The binder lies across the open face of a β-sheet on the target and reaches over to a neighboring helix. The middle of that patch is greasy, built from leucine, valine, isoleucine and methionine side chains, with a phenylalanine on the helix at one end. Around the rim are serines, exposed strand backbone and charged residues, many of them glutamates. The target is a bacterial adenylate cyclase, possibly one domain of it. The binder is a 67-residue minibinder that covers the patch with two helices joined by a loop.

Target, adenylate cyclase: MNEIERKFIADKTKMPVPSSSVDIRQGYVALDENGSEVRLREKGGMYYLTVKSGGDLERMESEIQISEEEFEKLWIFTEGRRVEKIRYKIPLEGGLVCELDIFSGALKGLVTAEVEFKDLSTAESFVPPVWFGEEVTRDSRYKNKNLAVKGL
Starting binder: GDDDDDDEDDEKILDLLQKMFDDLLEKLEEEYPDEPDFVQRVKNFLAKAIDEAEKKLKKKKKKKKKK

Here is the predicted structure of the unmutated complex.
């Protein structure tokens, strides 16, 4: 199933009150120019190491779950290539869900909103709420890998 | 401090990383048994990643010794 997503800069001062949140730490141990990556990720108290290769269309990957202790020992390799954020899930009309990310660390001040759609028709007809700002769906500067390496 | 314990800790961290890469490769081979060229490219990429990690640890060690 192909993911259909739209991504926006968001104004957290106008967002509704979310019901729950997840802490996310993500850092890149290795990256190459062809899009291959080795990634460390913490999400909600679970820790992972992942290798991914290929471009946007074919992403072959392998992932293992690791311990907190292993993650913390290896985290040093991601210095300078990290994304740290809190992710909230906010229900929208029509059964849609916004993933609102409030960034911290090197990316402090950035707030993004992402919405996943079942099909292109729903994505194209979506009317963003007033607290969504500039759409950055196709702006590569806001891809997690680029944010981690280049910042804004 | 600046004693030989730093070298031993670096080796343990690199060994941990290598062990994790071996686990990733084993899982990758299981999930993609019909993709040997892909698996070989990932092996090569991971080998370069280990070399990069080792160089980063040596850089930090050289900075400490220059003080």
């Amino acid at each position: 199933m192909n993911e259909i997503e739209r991504k926006f800069i968001a104004d957290k001062t106008k967002m509704p009150v979310p019901s729950s949140s997840v802490d996310i730490r993500q850092g890149y141990v290795a990256l190459d120019e062809n899009g291959s990556e080795v990634r460390l990720r913490e999400k909600g108290g679970m820790y992972y190491l992942t290798v991914k290769s290929g471009g946007d269309l074919e992403r072959m990957e392998s992932e293992i779950q690791i311990s907190e202790e292993e993650f913390e020992k290896l985290w040093i390799f991601t210095e300078g290539r990290r994304v740290e954020k809190i992710r909230y899930k906010i229900p929208l009309e029509g059964g849609l869900v916004c993933e609102l990310d409030i960034f911290s660390g090197a990316l402090k001040g950035l707030v993004t909103a992402e919405v996943e759609f079942k099909d292109l028709s729903t994505a194209e007809s979506f009317v963003p709420p007033v607290w969504f700002g500039e759409e950055v769906t196709r702006d590569s500067r806001y891809k997690n890998k680029n944010l981690a390496v280049k910042g804004l | 401090g600046d004693d030989d314990d730093d070298d031993e800790d670096d080796e343990k961290i690199l060994d941990l990383l290598q062990k994790m890469f071996d686990d990733l490769l084993e899982k990758l081979e299981e999930e993609y048994p019909d993709e040997p060229d892909f698996v070989q490219r990932v092996k090569n990429f991971l080998a370069k990643a280990i070399d990069e990690a080792e160089k980063k640890l040596k850089k930090k060690k050289k900075k400490k010794k220059k003080k």

In the starting model, helix 1 of the binder runs Leu16 and Leu17 along the target's helix (Leu74, Phe77) and lays Met20, Phe21 and Leu24 over the sheet (Leu49, Val51, Ile64). Helix 2 adds Phe38, Val42 and Phe45, with Ala53 and Leu57 back near Phe77. The structures are models, and every effect on binding given here comes from a computed score of the interface, not from an experiment. Each edit is made on the running best, and is carried forward only if it is expected to bind better.

Trial 1 is K27H, on helix 1 of the binder, and it is expected to make no real difference, so the start remains the running best. Lys27 sits at the rim, where its side chain hydrogen-bonds to the backbone of the target's Glu63. His27 gives that up and packs on the target's Ile64 instead, while the binder's Leu28 picks up Met60. A polar contact traded for a greasy one may roughly cancel out.

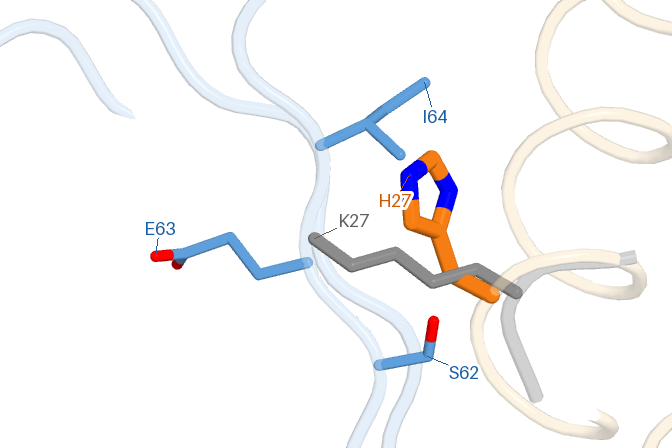
Close-up of K27H, with the old side chain in gray, the new one in orange and the target's Ser62, Glu63 and Ile64 in blue. Throughout, dashed lines are the polar contacts of just the one model drawn; only those that persist from model to model count as bonds in the text.

Trial 2 is L24R, also on helix 1, and it is expected to hurt. Leu24 is central: its side chain packs among the target's Leu49, Val51, Ser62, Glu63 and Ile64, and its backbone hydrogen-bonds to Ser62. The model cannot place Arg24 with any confidence, so its new contacts are unknown. The likely problem is a long, charged side chain where a greasy one was buried.

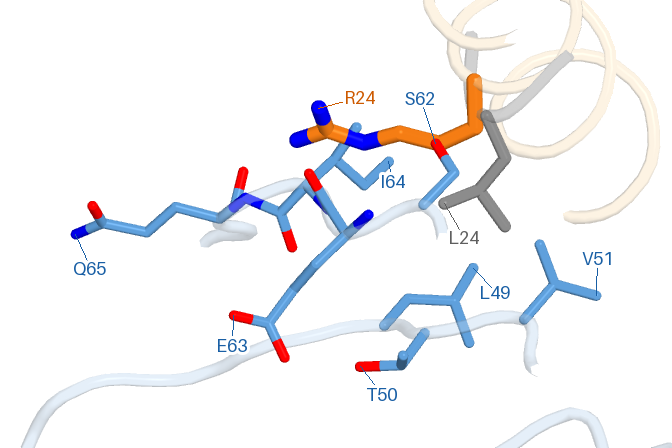
Close-up of L24R, the variant laid onto the earlier design's pose, near the target's Leu49, Val51, Ser62, Glu63 and Ile64.

Trial 3 moves to helix 2 with E52F, which is expected to hurt badly. Glu52 does little in the running best, making only a light touch on the target's Ala30. Phe52 has no reliable position in the model, so the contacts don't explain the size of the drop. A bulky aromatic that finds no settled place to pack is one possible cause.

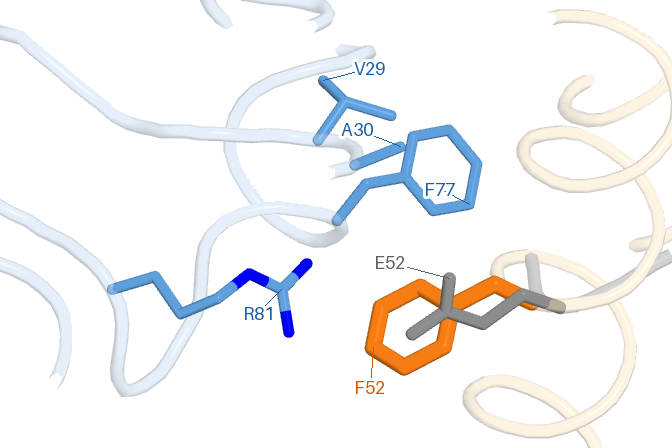
Close-up of E52F, with the target's Val29, Ala30, Phe77 and Arg81.

Trial 4 returns to position 27 with K27Y, and the edit is expected to hurt. What is at stake is again the lysine's hydrogen bond to the backbone of the target's Glu63. Tyr27 isn't placed confidently, so there is no sign that it replaces that bond. Its bulky ring may simply suit this polar edge poorly.

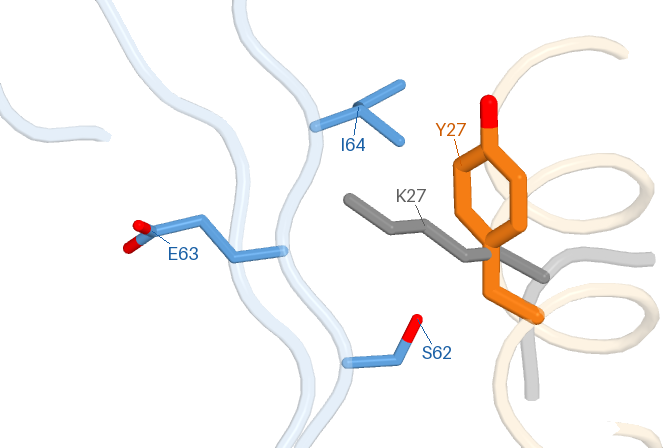
Close-up of K27Y, with the target's Ser62, Glu63 and Ile64.

Trial 5 is K27Q, and it is expected to help, so it becomes the running best. Gln27 keeps the hydrogen bond to the backbone of the target's Glu63 and adds one to Ser62. Nearby, the binder's Leu28 now packs on Met60 and Phe38 on Glu58, although Glu35 also comes close to Glu58, which has the same charge. An uncharged side chain that can hydrogen-bond to both neighbors seems a good match for this spot.

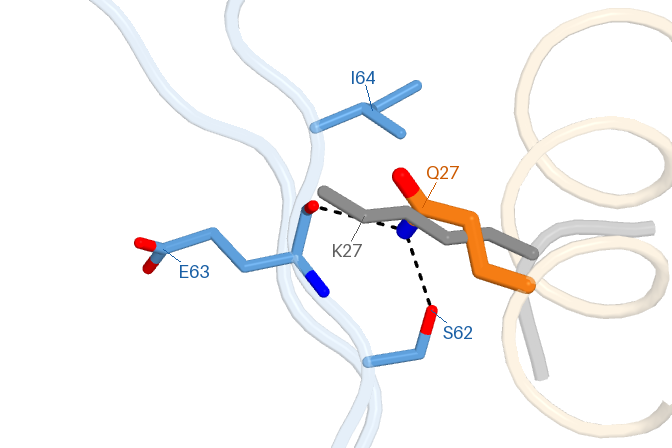
Close-up of K27Q, with the target's Ser62, Glu63 and Ile64.

Trial 6 is D23P, in the middle of helix 1, and it is expected to hurt badly. Asp23 packs against the target's Ile64. Pro23 has no lasting contact with the target, and the whole binder settles in a different pose. Proline disrupts a helix when placed inside one, which probably matters more here than the lost contact.

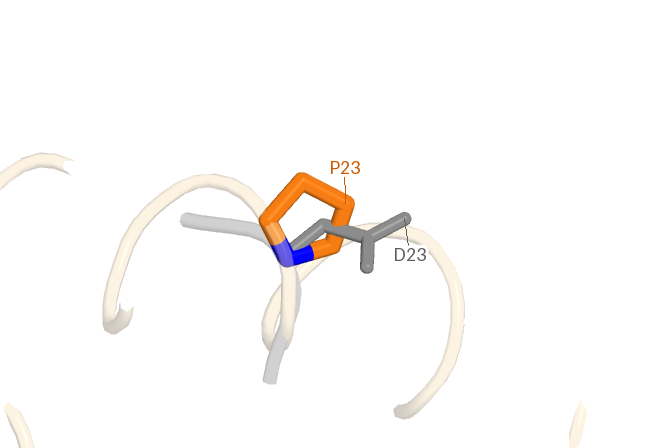
Close-up of D23P, the old binder laid onto the new pose; no target residue is close enough to be drawn.

Trial 7 is L28K, one helical step from position 27, and it is expected to hurt. Leu28 packs on the target's Met60 and Ser62. Lys28 keeps both contacts and gains a hydrogen bond to the backbone of Glu61, yet other contacts disappear: Phe21 on Leu49, Asp23 on Ile64, and Gln27's bond to the backbone of Glu63. The local gain may cost helix 1 some of its fit on the sheet.

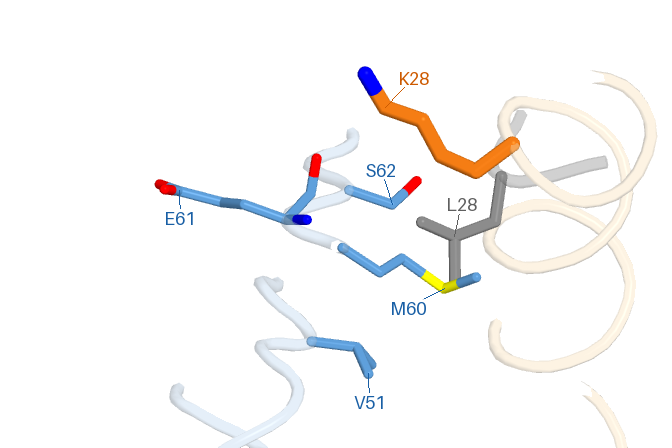
Close-up of L28K, with the target's Val51, Met60, Glu61 and Ser62.

Trial 8 is L46Q, on the face of helix 2 toward the sheet, and it is expected to hurt badly. Leu46 packs on the target's Val51. Gln46 has no dependable position in the model. The probable reason is a polar side chain replacing a greasy one in greasy surroundings, though one lost contact looks small beside so large an effect.

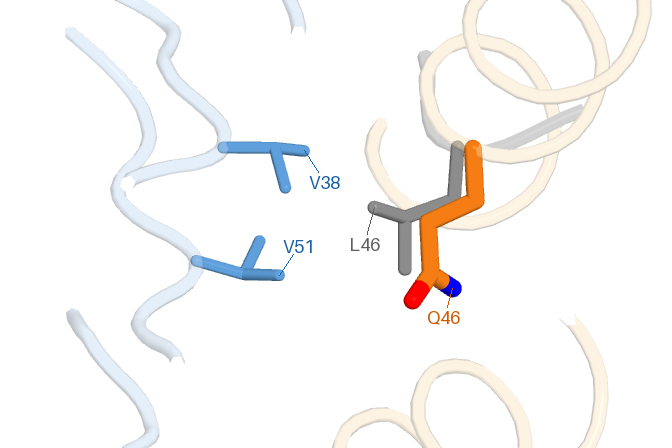
Close-up of L46Q, with the target's Val38 and Val51.

Trial 9 is V42Y, one turn earlier on helix 2, and it is expected to leave binding about where it was, so K27Q alone stays the running best. Val42 packs on the target's Val51, and Tyr42 does the same. Around it, Leu28 lets go of Ser62 and Val39 of Met60. The larger ring may gain some cover while pushing its neighbors slightly out of place.

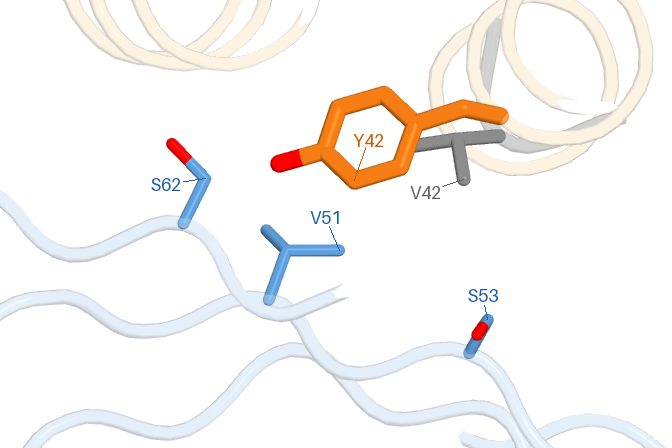
Close-up of V42Y, with the target's Val51, Ser53 and Ser62.

Trial 10 is Y32K, in the loop between the helices, and it is expected to hurt. Tyr32 packs on the target's Met60, and so does Lys32, but the contacts of Leu28 with Ser62 and Val39 with Met60 are gone. An aromatic ring is probably the better partner for a methionine than a flexible charged chain.

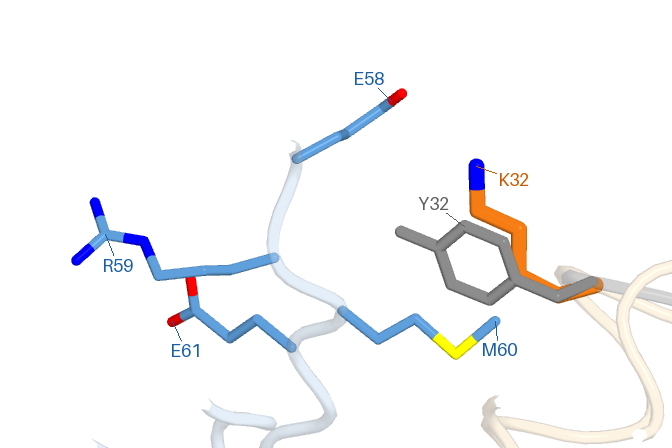
Close-up of Y32K, with the target's Glu58, Arg59, Met60 and Glu61.

Trial 11 is F21W, on helix 1, and it is expected to hurt. Phe21 packs on the target's Val38 and Leu49. Trp21 lands on Val51 and Met60 instead, and the binder as a whole takes a different pose. The extra bulk may be too much for the space that phenylalanine fills.

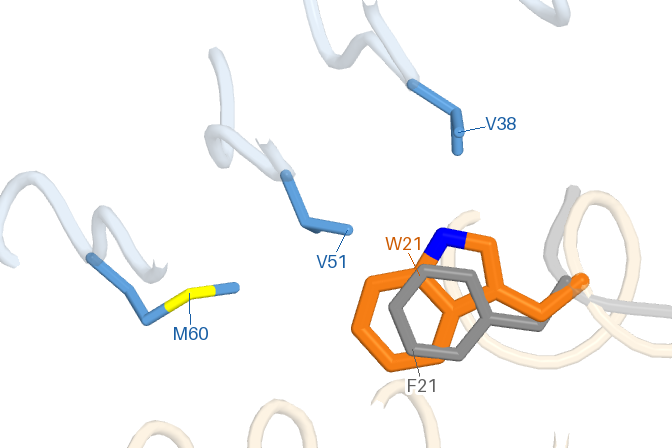
Close-up of F21W, the old binder laid onto the new pose, with the target's Val38, Val51 and Met60.

Trial 12 is A53L, near the far end of the interface on helix 2, and it is expected to hurt badly. Ala53 packs on the target's Phe77, and Leu53 still does. The losses are in helix 1, where Phe21 leaves Leu49, Asp23 leaves Ile64, and Gln27 drops its bond to the backbone of Glu63. The larger side chain may wedge the binder away from the sheet.

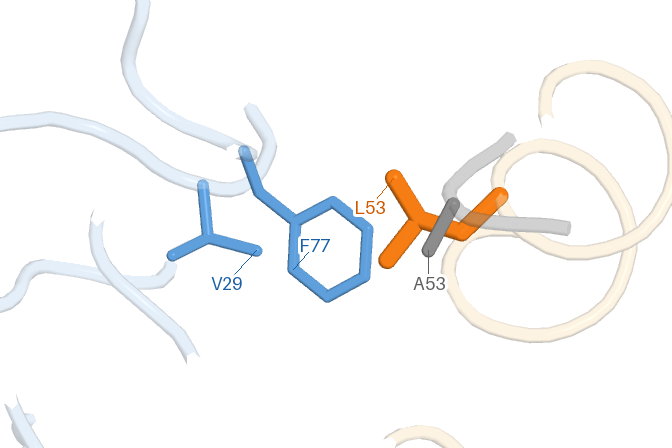
Close-up of A53L, with the target's Val29 and Phe77.

Trial 13 is V42T, back at position 42, and it is expected to help a great deal, so it joins K27Q in the running best. Thr42 keeps the old packing on the target's Val51, and adds both packing on and a hydrogen bond to Ser53. The only contact lost is Val39 on Met60. Threonine is about the size of valine but has a hydroxyl, which seems to suit a spot between a valine and a serine. One new hydrogen bond may not account for the whole gain.

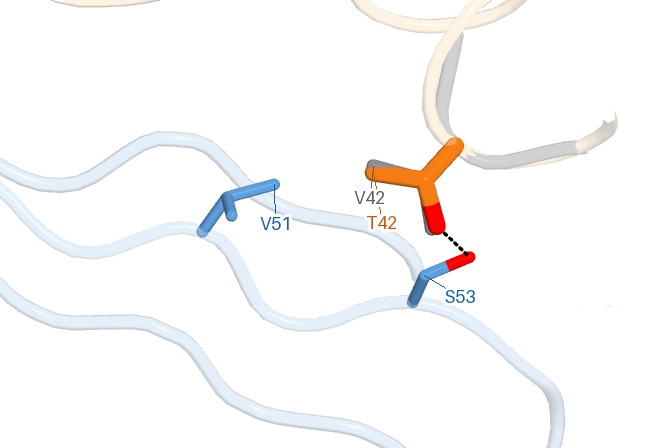
Close-up of V42T, with the target's Val51 and Ser53.

Trial 14 is L46D, and it is expected to hurt badly. In the new running best, Leu46 only grazes the target's Val38 and Val51. Asp46 isn't placed with confidence. A negative charge facing two valines is a plausible cause, and the drop is again larger than the visible contacts would suggest.

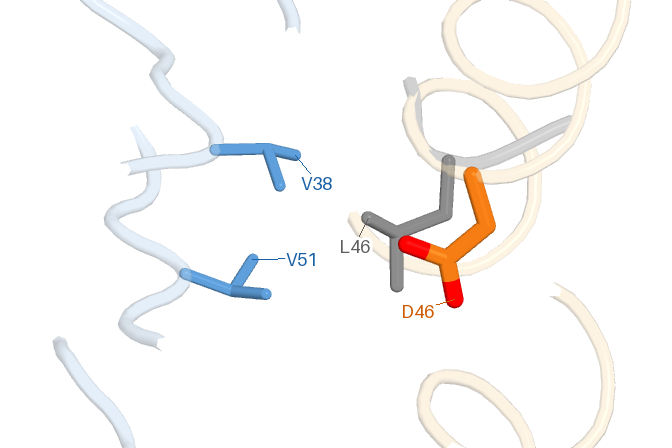
Close-up of L46D, with the target's Val38 and Val51.

Trial 15 is E52Q, and it is expected to change next to nothing, so it isn't carried forward. Glu52 has only its light touch on the target's Ala30, and Gln52 holds no lasting contact at all. The charge here seems to matter little, which leaves bulk or greasiness as the likelier trouble with Phe52.

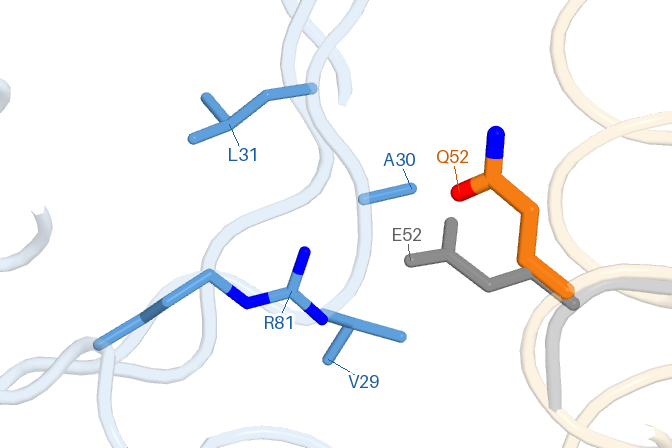
Close-up of E52Q, with the target's Val29, Ala30, Leu31 and Arg81.

Trial 16 is L17F, on helix 1, and it is expected to hurt. Leu17 packs on the target's Leu74 and Phe77. Phe17 keeps both and adds Val29, while Met20 gains Leu74 and Phe38 gains Ser53. More contacts and a worse prediction don't fit together easily, so the contacts don't explain this one; a strained fit around the larger ring is only a guess.

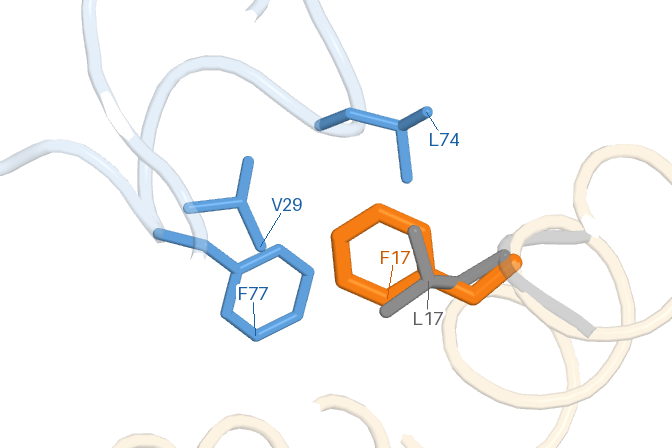
Close-up of L17F, with the target's Val29, Leu74 and Phe77.

Trial 17 is D23E, and it is expected to have no clear effect, so the running best stands. Glu23 packs on the target's Ile64 just as Asp23 does. Elsewhere, Ile13 gains Ile76, but Thr42 loses its hydrogen bond to Ser53. Keeping the charge and adding a little length appears to be tolerated.

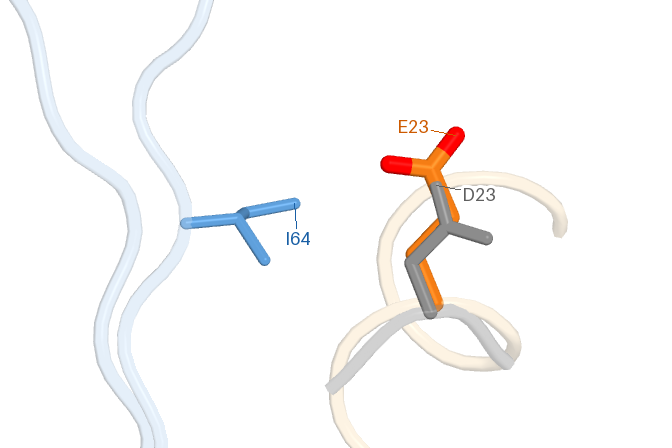
Close-up of D23E, with the target's Ile64.

The overall best is therefore the start with K27Q + V42T. It is expected to bind far better than the start, and its interface is modelled with confidence.

Final binder: GDDDDDDEDDEKILDLLQKMFDDLLEQLEEEYPDEPDFVQRTKNFLAKAIDEAEKKLKKKKKKKKKK

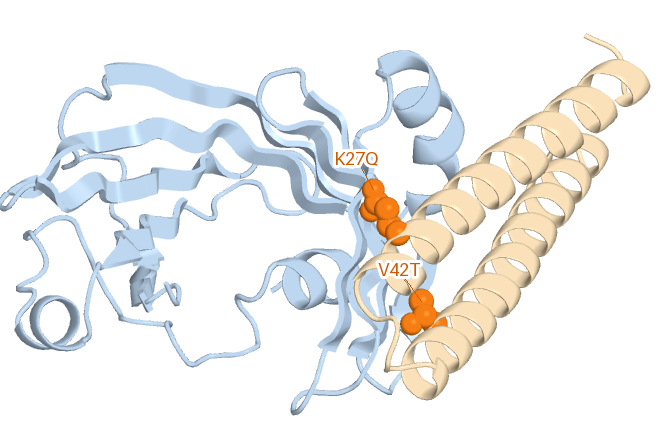
The whole final complex, with the target in pale blue, the binder in pale orange, and the side chains that differ from the start as orange spheres.

What this target wants, as far as the predictions go, is a greasy core with a few well-placed polar contacts around it. On helix 1, they favor leucine at 24 over the sheet and at 17 against Leu74 and Phe77, and phenylalanine at 21 over Val38 and Leu49. Arginine at 24 and larger aromatics at 17 and 21 are all expected to hurt. Leucine is also preferred at 28 over lysine, even though the lysine finds a hydrogen bond.

On helix 2, position 46 should stay greasy, since both glutamine and aspartate are expected to cost a lot there. Position 53 should stay small next to Phe77. Phe45 touches more of the target than any other binder residue, but it was never varied, so its importance is inferred from contacts alone. The same goes for Leu16 and Met20.

The polar gains come where the target offers a partner. Position 27 favors glutamine, which reaches Ser62 and the backbone of Glu63; histidine roughly matches lysine there, and tyrosine does worse. Position 42 favors threonine, which meets Val51 and Ser53 together, while tyrosine is no better than valine. In the loop, position 32 favors tyrosine over lysine against Met60.

The main things to avoid are charged or polar side chains in the greasy core, extra bulk where the fit is already close, and proline inside helix 1. Position 23 accepts either acidic residue, and position 52 accepts glutamate or glutamine but not phenylalanine. Counting contacts isn't enough either: L17F and L28K both gain some and are still expected to bind less well.